# Swapping side chains on an antibody Fv against a DUF5615 protein

Our target is a bacterial DUF5615 domain-containing protein.

Target sequence: MSNDNDLFIRLYLDEDVHGDLGKALRQQGYDVLTVNEAQKNGLSDLQQLEFATEQNRAIFTFNTVDFIELHLQYLTQSRSHSGILVSQQIPIKEAIRRLLLLLNRMTAEEIQGQLYWLPFS

Starting Fv, numbered sequentially along each chain: VH: QVQLVESGGGVVQPGRSLRLSCAASGFTLSTGATHWVRQAPGKGLEWVAVMIGRRGSIDYVDSVKGRFTISRDNSKNTLYLQMNRLRAEDTAVYYCAREGHEEEGVTGPNGLTNLNVWGQGTTVTVSS VL: DIQMTQSPSSLSASVGDRVTITCRASQGIYYFLGWYQQKPGKAPKRLIYAAKILDSGVPSRFSGSGSGTEFTLTISSVQPEDFVTYYCLQTLEYPYTFGGGTKVEIK

This is the structural model for those sequences.
């Protein structure tokens, strides 16, 4: 039996992501959890990725370089995660627009173990 | 086995048209990104165009915009490159290449894994 | 567009030599770089992706390093089958762009 994680991407928003982004995504019907809501402030990037994976959530972050390096570590260690979405610092309205484009076009199964760079047209 | 096979190359006069095909087997074209890359005789590699995902998002190198059109027939699992108003500088071996990671997984476009599967190429010669 | 400057354009080496090929990007591309080998009359073959990850089945004498703007392909002890042409490719943004290529020739 397939589960809901295979159909729709569920998100975990890193500490550096403004709360208004999460609100906008929820208004569009997406399942979003923030670091603050999970009470996981202060964890390392690795620990955040491990937690997101335990929750079957893709992590969204502006910490592009560090999360690309984590993804590469996972590849060399034959470990899997539930998805990493990275962006450079851009205005929140543009980040929302680009993220919604990706979320509307991709499934949780398709993002499993993958890293995507925004902008995704 | 994952495979790409190009066809449709030939010798044509400048100003004429040619349509190239890239037949895929062992995977579904619409689940990833598939590219055209060309190599002029004795020259390096040049990226030409891409079609991405189920929506079929498209991009081209500037030198072919307005002249080349990439398209896909999902029922035949085949990518096409329609080349109009051909010029001598379009003379090249044309390759199709798949962007994705392992042959087993479903993947979207992912620049970190870049072009991992290539066809053997089809030759286009534009001469008067 | 991101320009890739590959050097040298050619080099001569003897079997067993250490060979180093460099690509420089006109702007930061993080780890969005691949290395390719091309034998005459054949399609390119990927050697390295994500700047430093060796593709399955590629001999361990090949390695990649670098990030950002400067990248290196190293062959620790070149073998007879390695005297072919190598290209880097940036894949951060379209149009994807190749370096100019490096032909490795037997001395």
């Amino acid at each position: 039996m397939s589960n809901d994680n295979d159909l729709f991407i569920r998100l975990y928003l890193d500490e550096d992501v403004h709360g208004d982004l999460g609100k906008a995504l929820r208004q569009q019907g997406y399942d979003v959890l923030t670091v603050n809501e999970a009470q996981k402030n202060g964890l390392s990037d690795l620990q955040q990725l491990e937690f997101a994976t335990e929750q079957n959530r893709a992590i969204f972050t502006f910490n592009t370089v560090d999360f690309i390096e984590l993804h590469l570590q996972y590849l060399t260690q034959s470990r899997s995660h539930s998805g990493i979405l990275v962006s450079q610092q851009i205005p929140i309205k543009e980040a929302i627009r680009r993220l919604l484009l990706l979320l509307n076009r991709m499934t949780a199964e398709e993002i499993q173990g993958q890293l995507y760079w925004l902008p995704f047209s | 086995q994952v495979q790409l096979v190009e066809s449709g190359g030939g010798v044509v006069q400048p100003g004429r048209s040619l349509r190239l095909s890239c037949a895929a087997s062992g995977f579904t074209l619409s689940t990833g990104a598939t590219h055209w890359v060309r190599q002029a005789p004795g020259k390096g590699l040049e990226w030409v165009a891409v079609m991405i995902g189920r929506r079929g998002s498209i991009d081209y190198v500037d030198s072919v915009k307005g002249r080349f059109t990439i398209s896909r027939d999902n029922s035949k699992n085949t990518l096409y490159l329609q080349m109009n108003r051909l010029r001598a500088e379009d003379t090249a071996v044309y390759y199709c290449a798949r962007e994705g990671h392992e042959e087993e997984g479903v993947t979207g476009p992912n620049g970190l894994t870049n072009l991992n599967v290539w066809g053997q190429g089809t030759t286009v010669t534009v001469s008067s | 567009d991101i320009q890739m400057t590959q050097s040298p354009s050619s080099l001569s080496a003897s079997v067993g030599d250490r060979v180093t090929i460099t690509c420089r990007a006109s702007q930061g591309i993080y780890y969005f770089l691949g290395w390719y080998q091309q034998k005459p009359g054949k399609a390119p073959k990927r050697l390295i992706y994500a700047a430093k990850i060796l593709d399955s089945g590629v001999p361990s004498r090949f390695s990649g390093s670098g990030s950002g703007t400067e990248f290196t392909l190293t062959i620790s002890s070149v073998q007879p089958e390695d005297f072919v042409t190598y290209y880097c490719l940036q894949t951060l943004e379209y149009p994807y762009t190749f370096g100019g290529g490096t032909k490795v020739e037997i001395k």

Every structure and binding outcome here is a computed prediction, not a measurement.

## Trial 1: VH H101N

We begin in CDR-H3 with H101N, and the design ranks about the same. VH His101 has no steady contact with the target, and asparagine only grazes the target's Gln114. Little is given up or gained, and we keep the starting Fv as the working design.

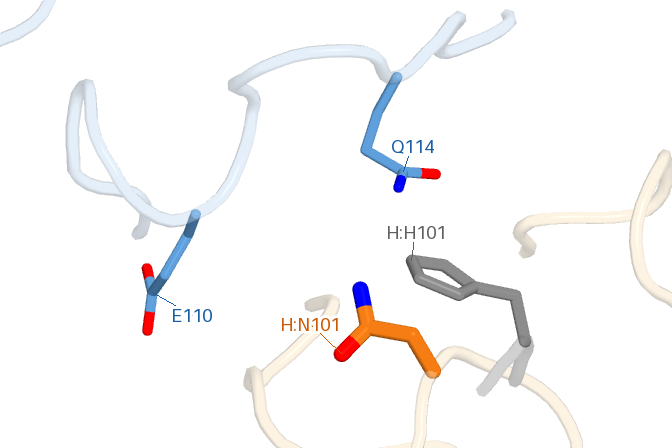
VH H101N near target Glu110 and Gln114, with the old binder laid onto the new pose, the old side chain gray, the new one orange and target residues blue. These views use one predicted model apiece and draw its polar contacts as dashes; only those that persist from model to model count as bonds in the text.

## Trial 2: VH P109I

Further along that loop, P109I leaves predicted binding essentially unchanged. VH Pro109 rests against the target's Tyr116. Isoleucine also reaches Met106 and Glu110, and its backbone hydrogen-bonds to Gln114 and Tyr116. But the pose shifts, and VH Gly108 loses its own backbone bond to Tyr116. Perhaps the gains and losses cancel. Proline stays.

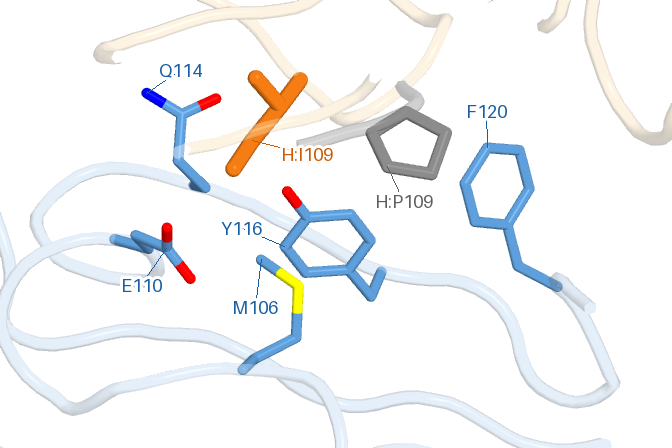
VH P109I with target Met106, Glu110, Gln114, Tyr116 and Phe120.

## Trial 3: VL L92F

With L92F in CDR-L3, the modelled interaction gets weaker. Leucine and phenylalanine both lie against the target's Trp117, and VH Leu112 even picks up a contact with target His71. The contacts don't explain the drop, though the larger, stiffer ring may fit less comfortably. We keep leucine.

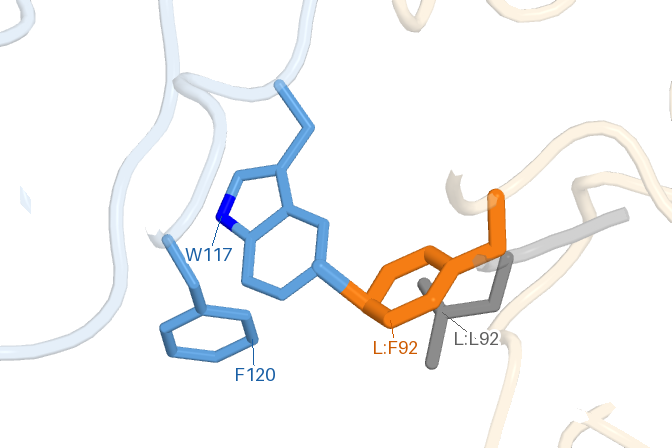
VL L92F beside target Trp117 and Phe120.

## Trial 4: VH T107H

Back in CDR-H3, T107H makes no real difference to the ranking. Threonine brushes the target's Gln114 and Tyr116, while histidine brushes Glu109 and Glu110. We have traded one glancing contact for another, and the swap is dropped.

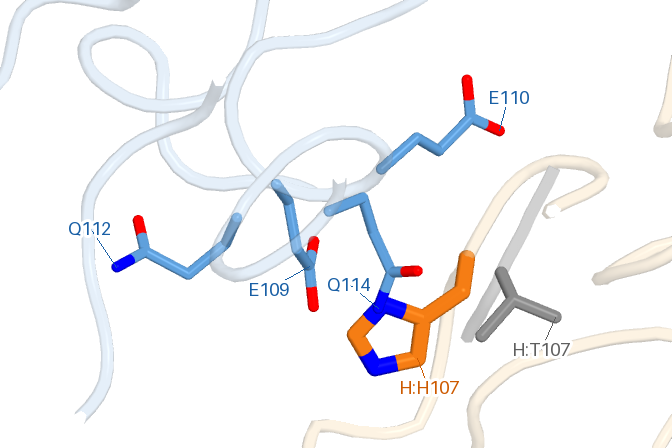
VH T107H with target Glu109, Glu110, Gln112 and Gln114.

## Trial 5: VL Y30N

Now to CDR-L1, where Y30N is predicted to bind far worse. VL Tyr30 sits against a largely hydrophobic patch on the target: Thr64, Val65 and Ile68 on a helix, and Trp117 on a strand. With asparagine, the complex has no reliable pose, so we can't describe new contacts. A small polar amide probably cannot cover that patch as a ring does. Tyrosine stays.

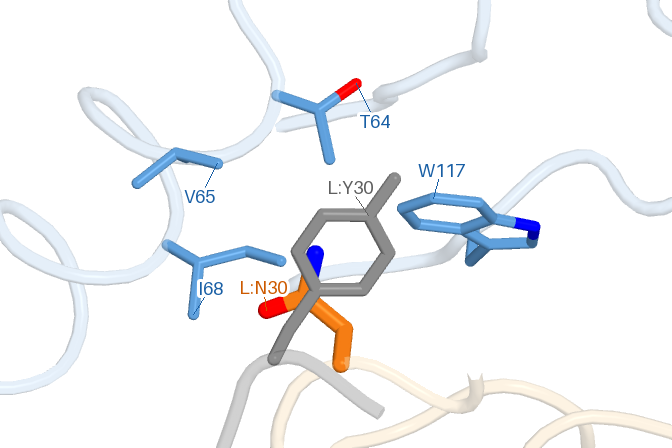
VL Y30N with target Thr64, Val65, Ile68 and Trp117.

## Trial 6: VL Y30G

Y30G, at the same position, also ranks far worse. Glycine offers no side chain to that patch, and again the binder cannot be placed with confidence. Taken together, these swaps suggest that the bulk of Tyr30 anchors the interface, and we leave it in place.

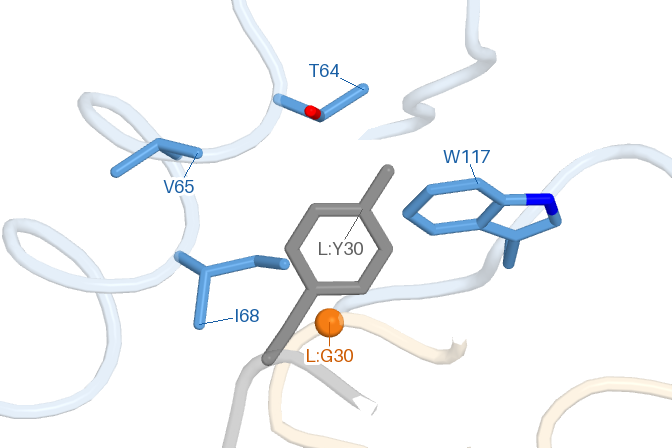
VL Y30G with target Thr64, Val65, Ile68 and Trp117.

## Trial 7: VH P109M

We return to CDR-H3 with P109M, and the modelled interaction gets stronger. Methionine keeps proline's contact with target Tyr116 and extends to Met106 and Glu110. The pose shifts: VH Gly108 loses its backbone bond to Tyr116, while VH Asn110 settles against target Leu115 and VH Leu112 against target Ile68.

Remember, though, that isoleucine reached the same partners without a gain, so reach alone isn't the explanation. Methionine's flexible, unbranched chain may let the rest of the loop seat better. P109M joins the working design.

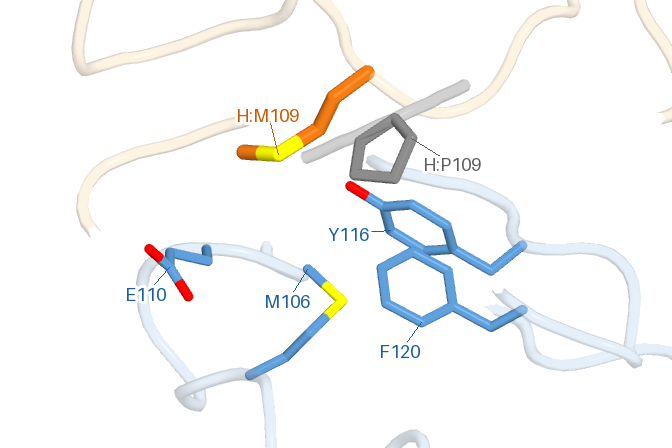
VH P109M with target Met106, Glu110, Tyr116 and Phe120.

## Trial 8: VH L112A

L112A, also in CDR-H3, ranks worse. Leucine bridges the target's Ile68 and Leu115, whereas alanine holds no steady contact. The pose moves, and other contacts go too: VH Met109 with target Glu110, VH Asn110 with target Leu115, and VL Ala50 with target Leu72. Leucine seems to brace the wider interface, so we retain it.

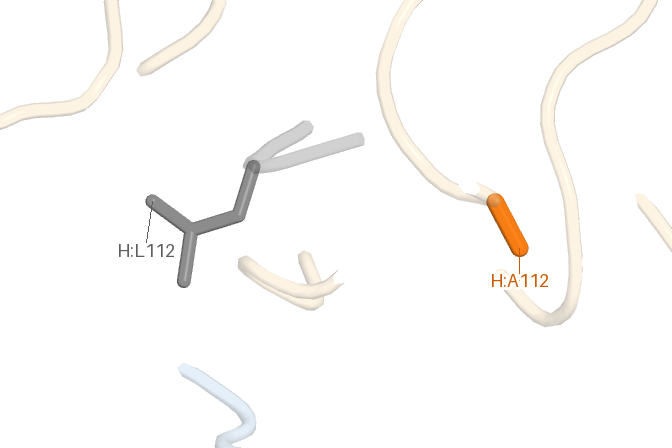
VH L112A, with the old binder laid onto the new pose and no target residue close enough to draw.

## Trial 9: VL Y31R

In CDR-L1, Y31R is predicted to bind better. Tyrosine lies along the target's Ile68, Glu69 and Leu72 and hydrogen-bonds to Glu69. Arginine preserves that packing and turns the hydrogen bond into a salt bridge. Its long stem suits the hydrophobic residues and its positive tip suits the acid, which likely accounts for the gain. We carry Y31R forward alongside VH P109M.

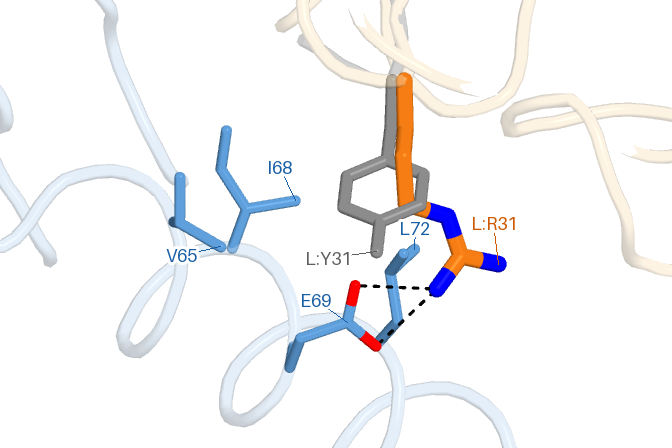
VL Y31R with target Val65, Ile68, Glu69 and Leu72.

## Trial 10: VH N110G

The CDR-H3 swap N110G makes the modelled interaction stronger. Asparagine hydrogen-bonds to the target's Gln114 and leans on Leu115; glycine only skims Leu115 and Tyr116. Those lost contacts cannot explain an improvement. One possibility is that glycine's backbone freedom helps the loop lie along the target's strand. N110G enters the working design.

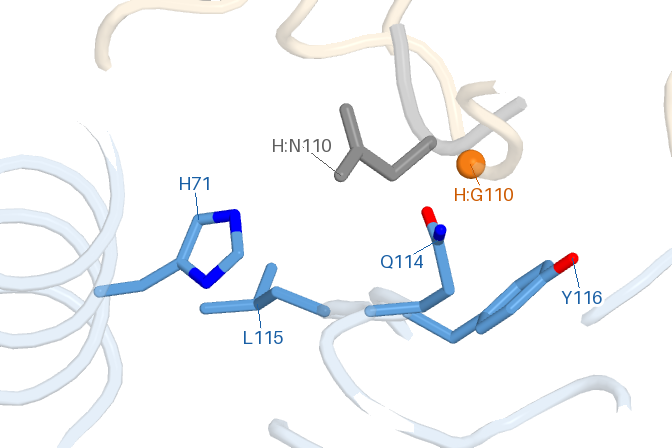
VH N110G with target His71, Gln114, Leu115 and Tyr116.

## Trial 11: VL Y30F

What about Y30F in CDR-L1? It ranks level with the working design. Phenylalanine covers target Thr64, Val65, Ile68 and Trp117 just as tyrosine does. Nearby, VL Glu93 gains a hydrogen bond to Trp117 and VL Phe32 loses touch with it. Set beside asparagine and glycine, this suggests that the ring matters and the hydroxyl is dispensable. With nothing gained, tyrosine stays.

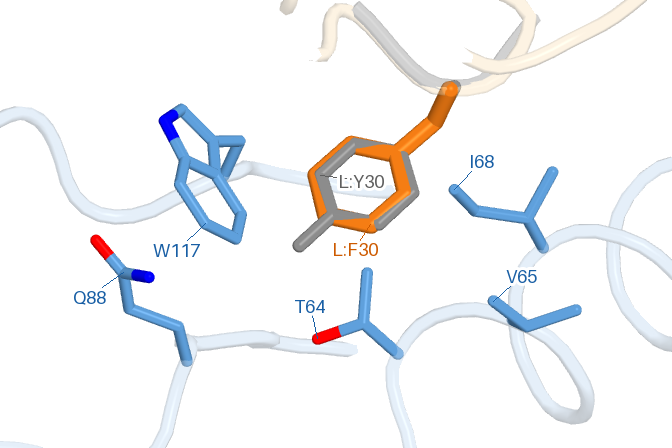
VL Y30F with target Thr64, Val65, Ile68, Gln88 and Trp117.

## Trial 12: VH E103K

E103K reverses a charge in CDR-H3, and predicted binding holds steady. Neither glutamate nor lysine makes a lasting contact with the target, which probably explains the indifference. A salt bridge appears between VH Arg54 and target Glu109, with no evident benefit. We don't take the swap.

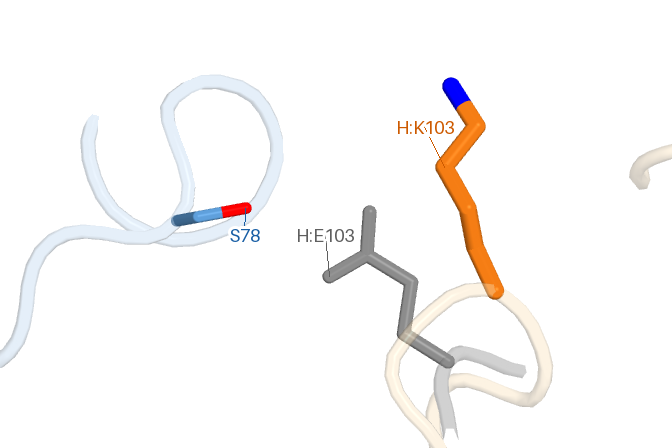
VH E103K near target Ser78.

## Trial 13: VH T107G

After T107G in CDR-H3, the ranking is much as before. In the working design, VH Thr107 now makes a backbone hydrogen bond to the target's Gln114, which glycine only grazes. As with histidine earlier, little seems to hang on this side chain. We keep threonine.

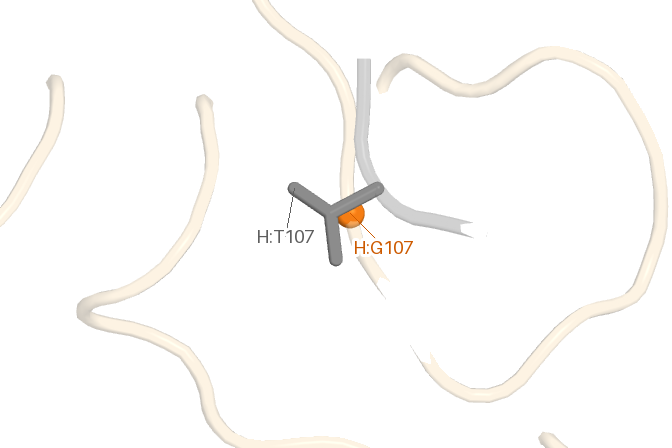
VH T107G, with no target residue close enough to draw.

## Trial 14: VH M109P

M109P restores the original CDR-H3 proline, and the design is predicted to bind far worse. Methionine contacts target Met106, Glu110 and Tyr116, and by now its backbone also hydrogen-bonds to Gln114. Proline gives all that up for a faint touch on Trp117, and a new salt bridge from VH Arg54 to target Glu109 doesn't compensate.

Proline has no backbone NH to donate and restricts the loop's shape. The penalty exceeds methionine's original gain, so the loop may have come to depend on it since VH Gly110 arrived. Methionine stays.

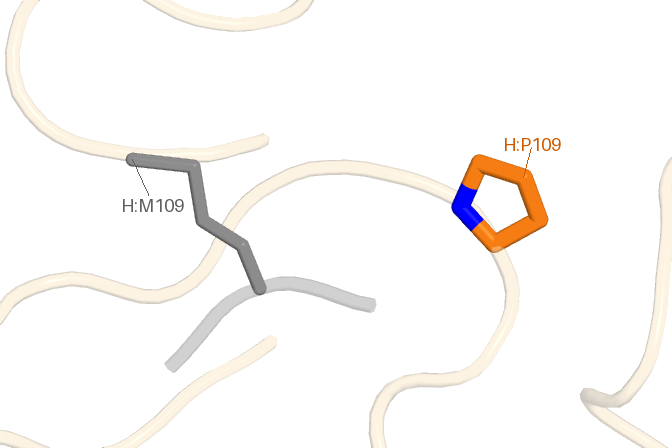
VH M109P, with the old binder laid onto the new pose and no target residue close enough to draw.

## Trial 15: VL R31Y

With R31Y, which puts the CDR-L1 tyrosine back, the modelled interaction gets much weaker. Tyrosine still lies along target Ile68, Glu69 and Leu72, but the salt bridge to Glu69 reverts to a hydrogen bond, and VH Leu112 loses target Ile68. VH Arg54 again pairs with target Glu109 without rescuing the design. Both directions of this swap point to the value of a positive charge here, and we keep arginine.

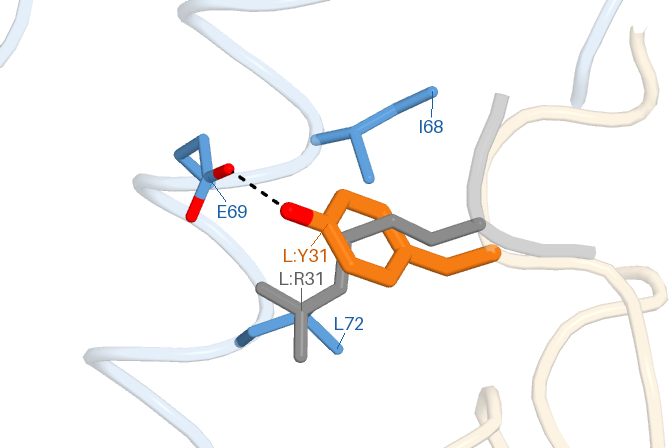
VL R31Y with target Ile68, Glu69 and Leu72.

## The resulting design

The best design overall carries VH P109M/N110G and VL Y31R. It ranks far better than the start, and its interface is predicted with confidence.

Final Fv: VH: QVQLVESGGGVVQPGRSLRLSCAASGFTLSTGATHWVRQAPGKGLEWVAVMIGRRGSIDYVDSVKGRFTISRDNSKNTLYLQMNRLRAEDTAVYYCAREGHEEEGVTGMGGLTNLNVWGQGTTVTVSS VL: DIQMTQSPSSLSASVGDRVTITCRASQGIYRFLGWYQQKPGKAPKRLIYAAKILDSGVPSRFSGSGSGTEFTLTISSVQPEDFVTYYCLQTLEYPYTFGGGTKVEIK

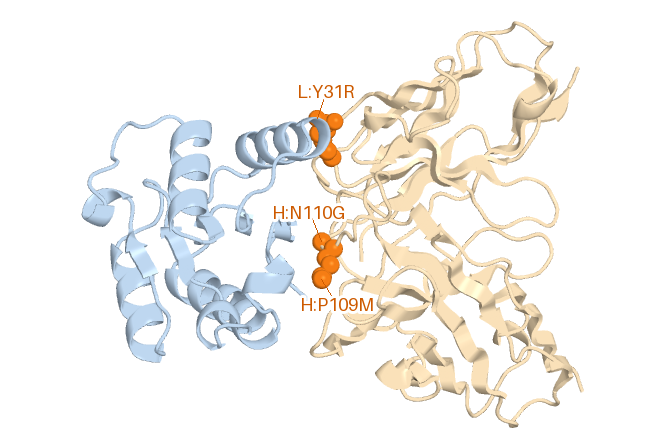
The whole final complex, with the target pale blue, the binder pale orange and the side chains that differ from the start as orange spheres.

## What this target wants

So what do the predictions favor? On the light chain, they favor an aromatic ring at VL 30, tyrosine or phenylalanine, over the target's Thr64, Val65, Ile68 and Trp117. Next door at VL 31, they favor arginine, lying along the helix and pairing with target Glu69. At VL 92, leucine suits target Trp117 better than phenylalanine does.

On the heavy chain, they favor a long, flexible hydrophobic side chain, methionine, at VH 109, against target Met106, Glu110 and Tyr116. Glycine is preferred to asparagine at VH 110, and VH 112 needs leucine's bulk to reach target Ile68 and Leu115. The swaps tried at VH 101, 103 and 107 matter little.

The predictions argue against shrinking VL 30 or VH 112, removing the charge at VL 31, and putting proline at VH 109.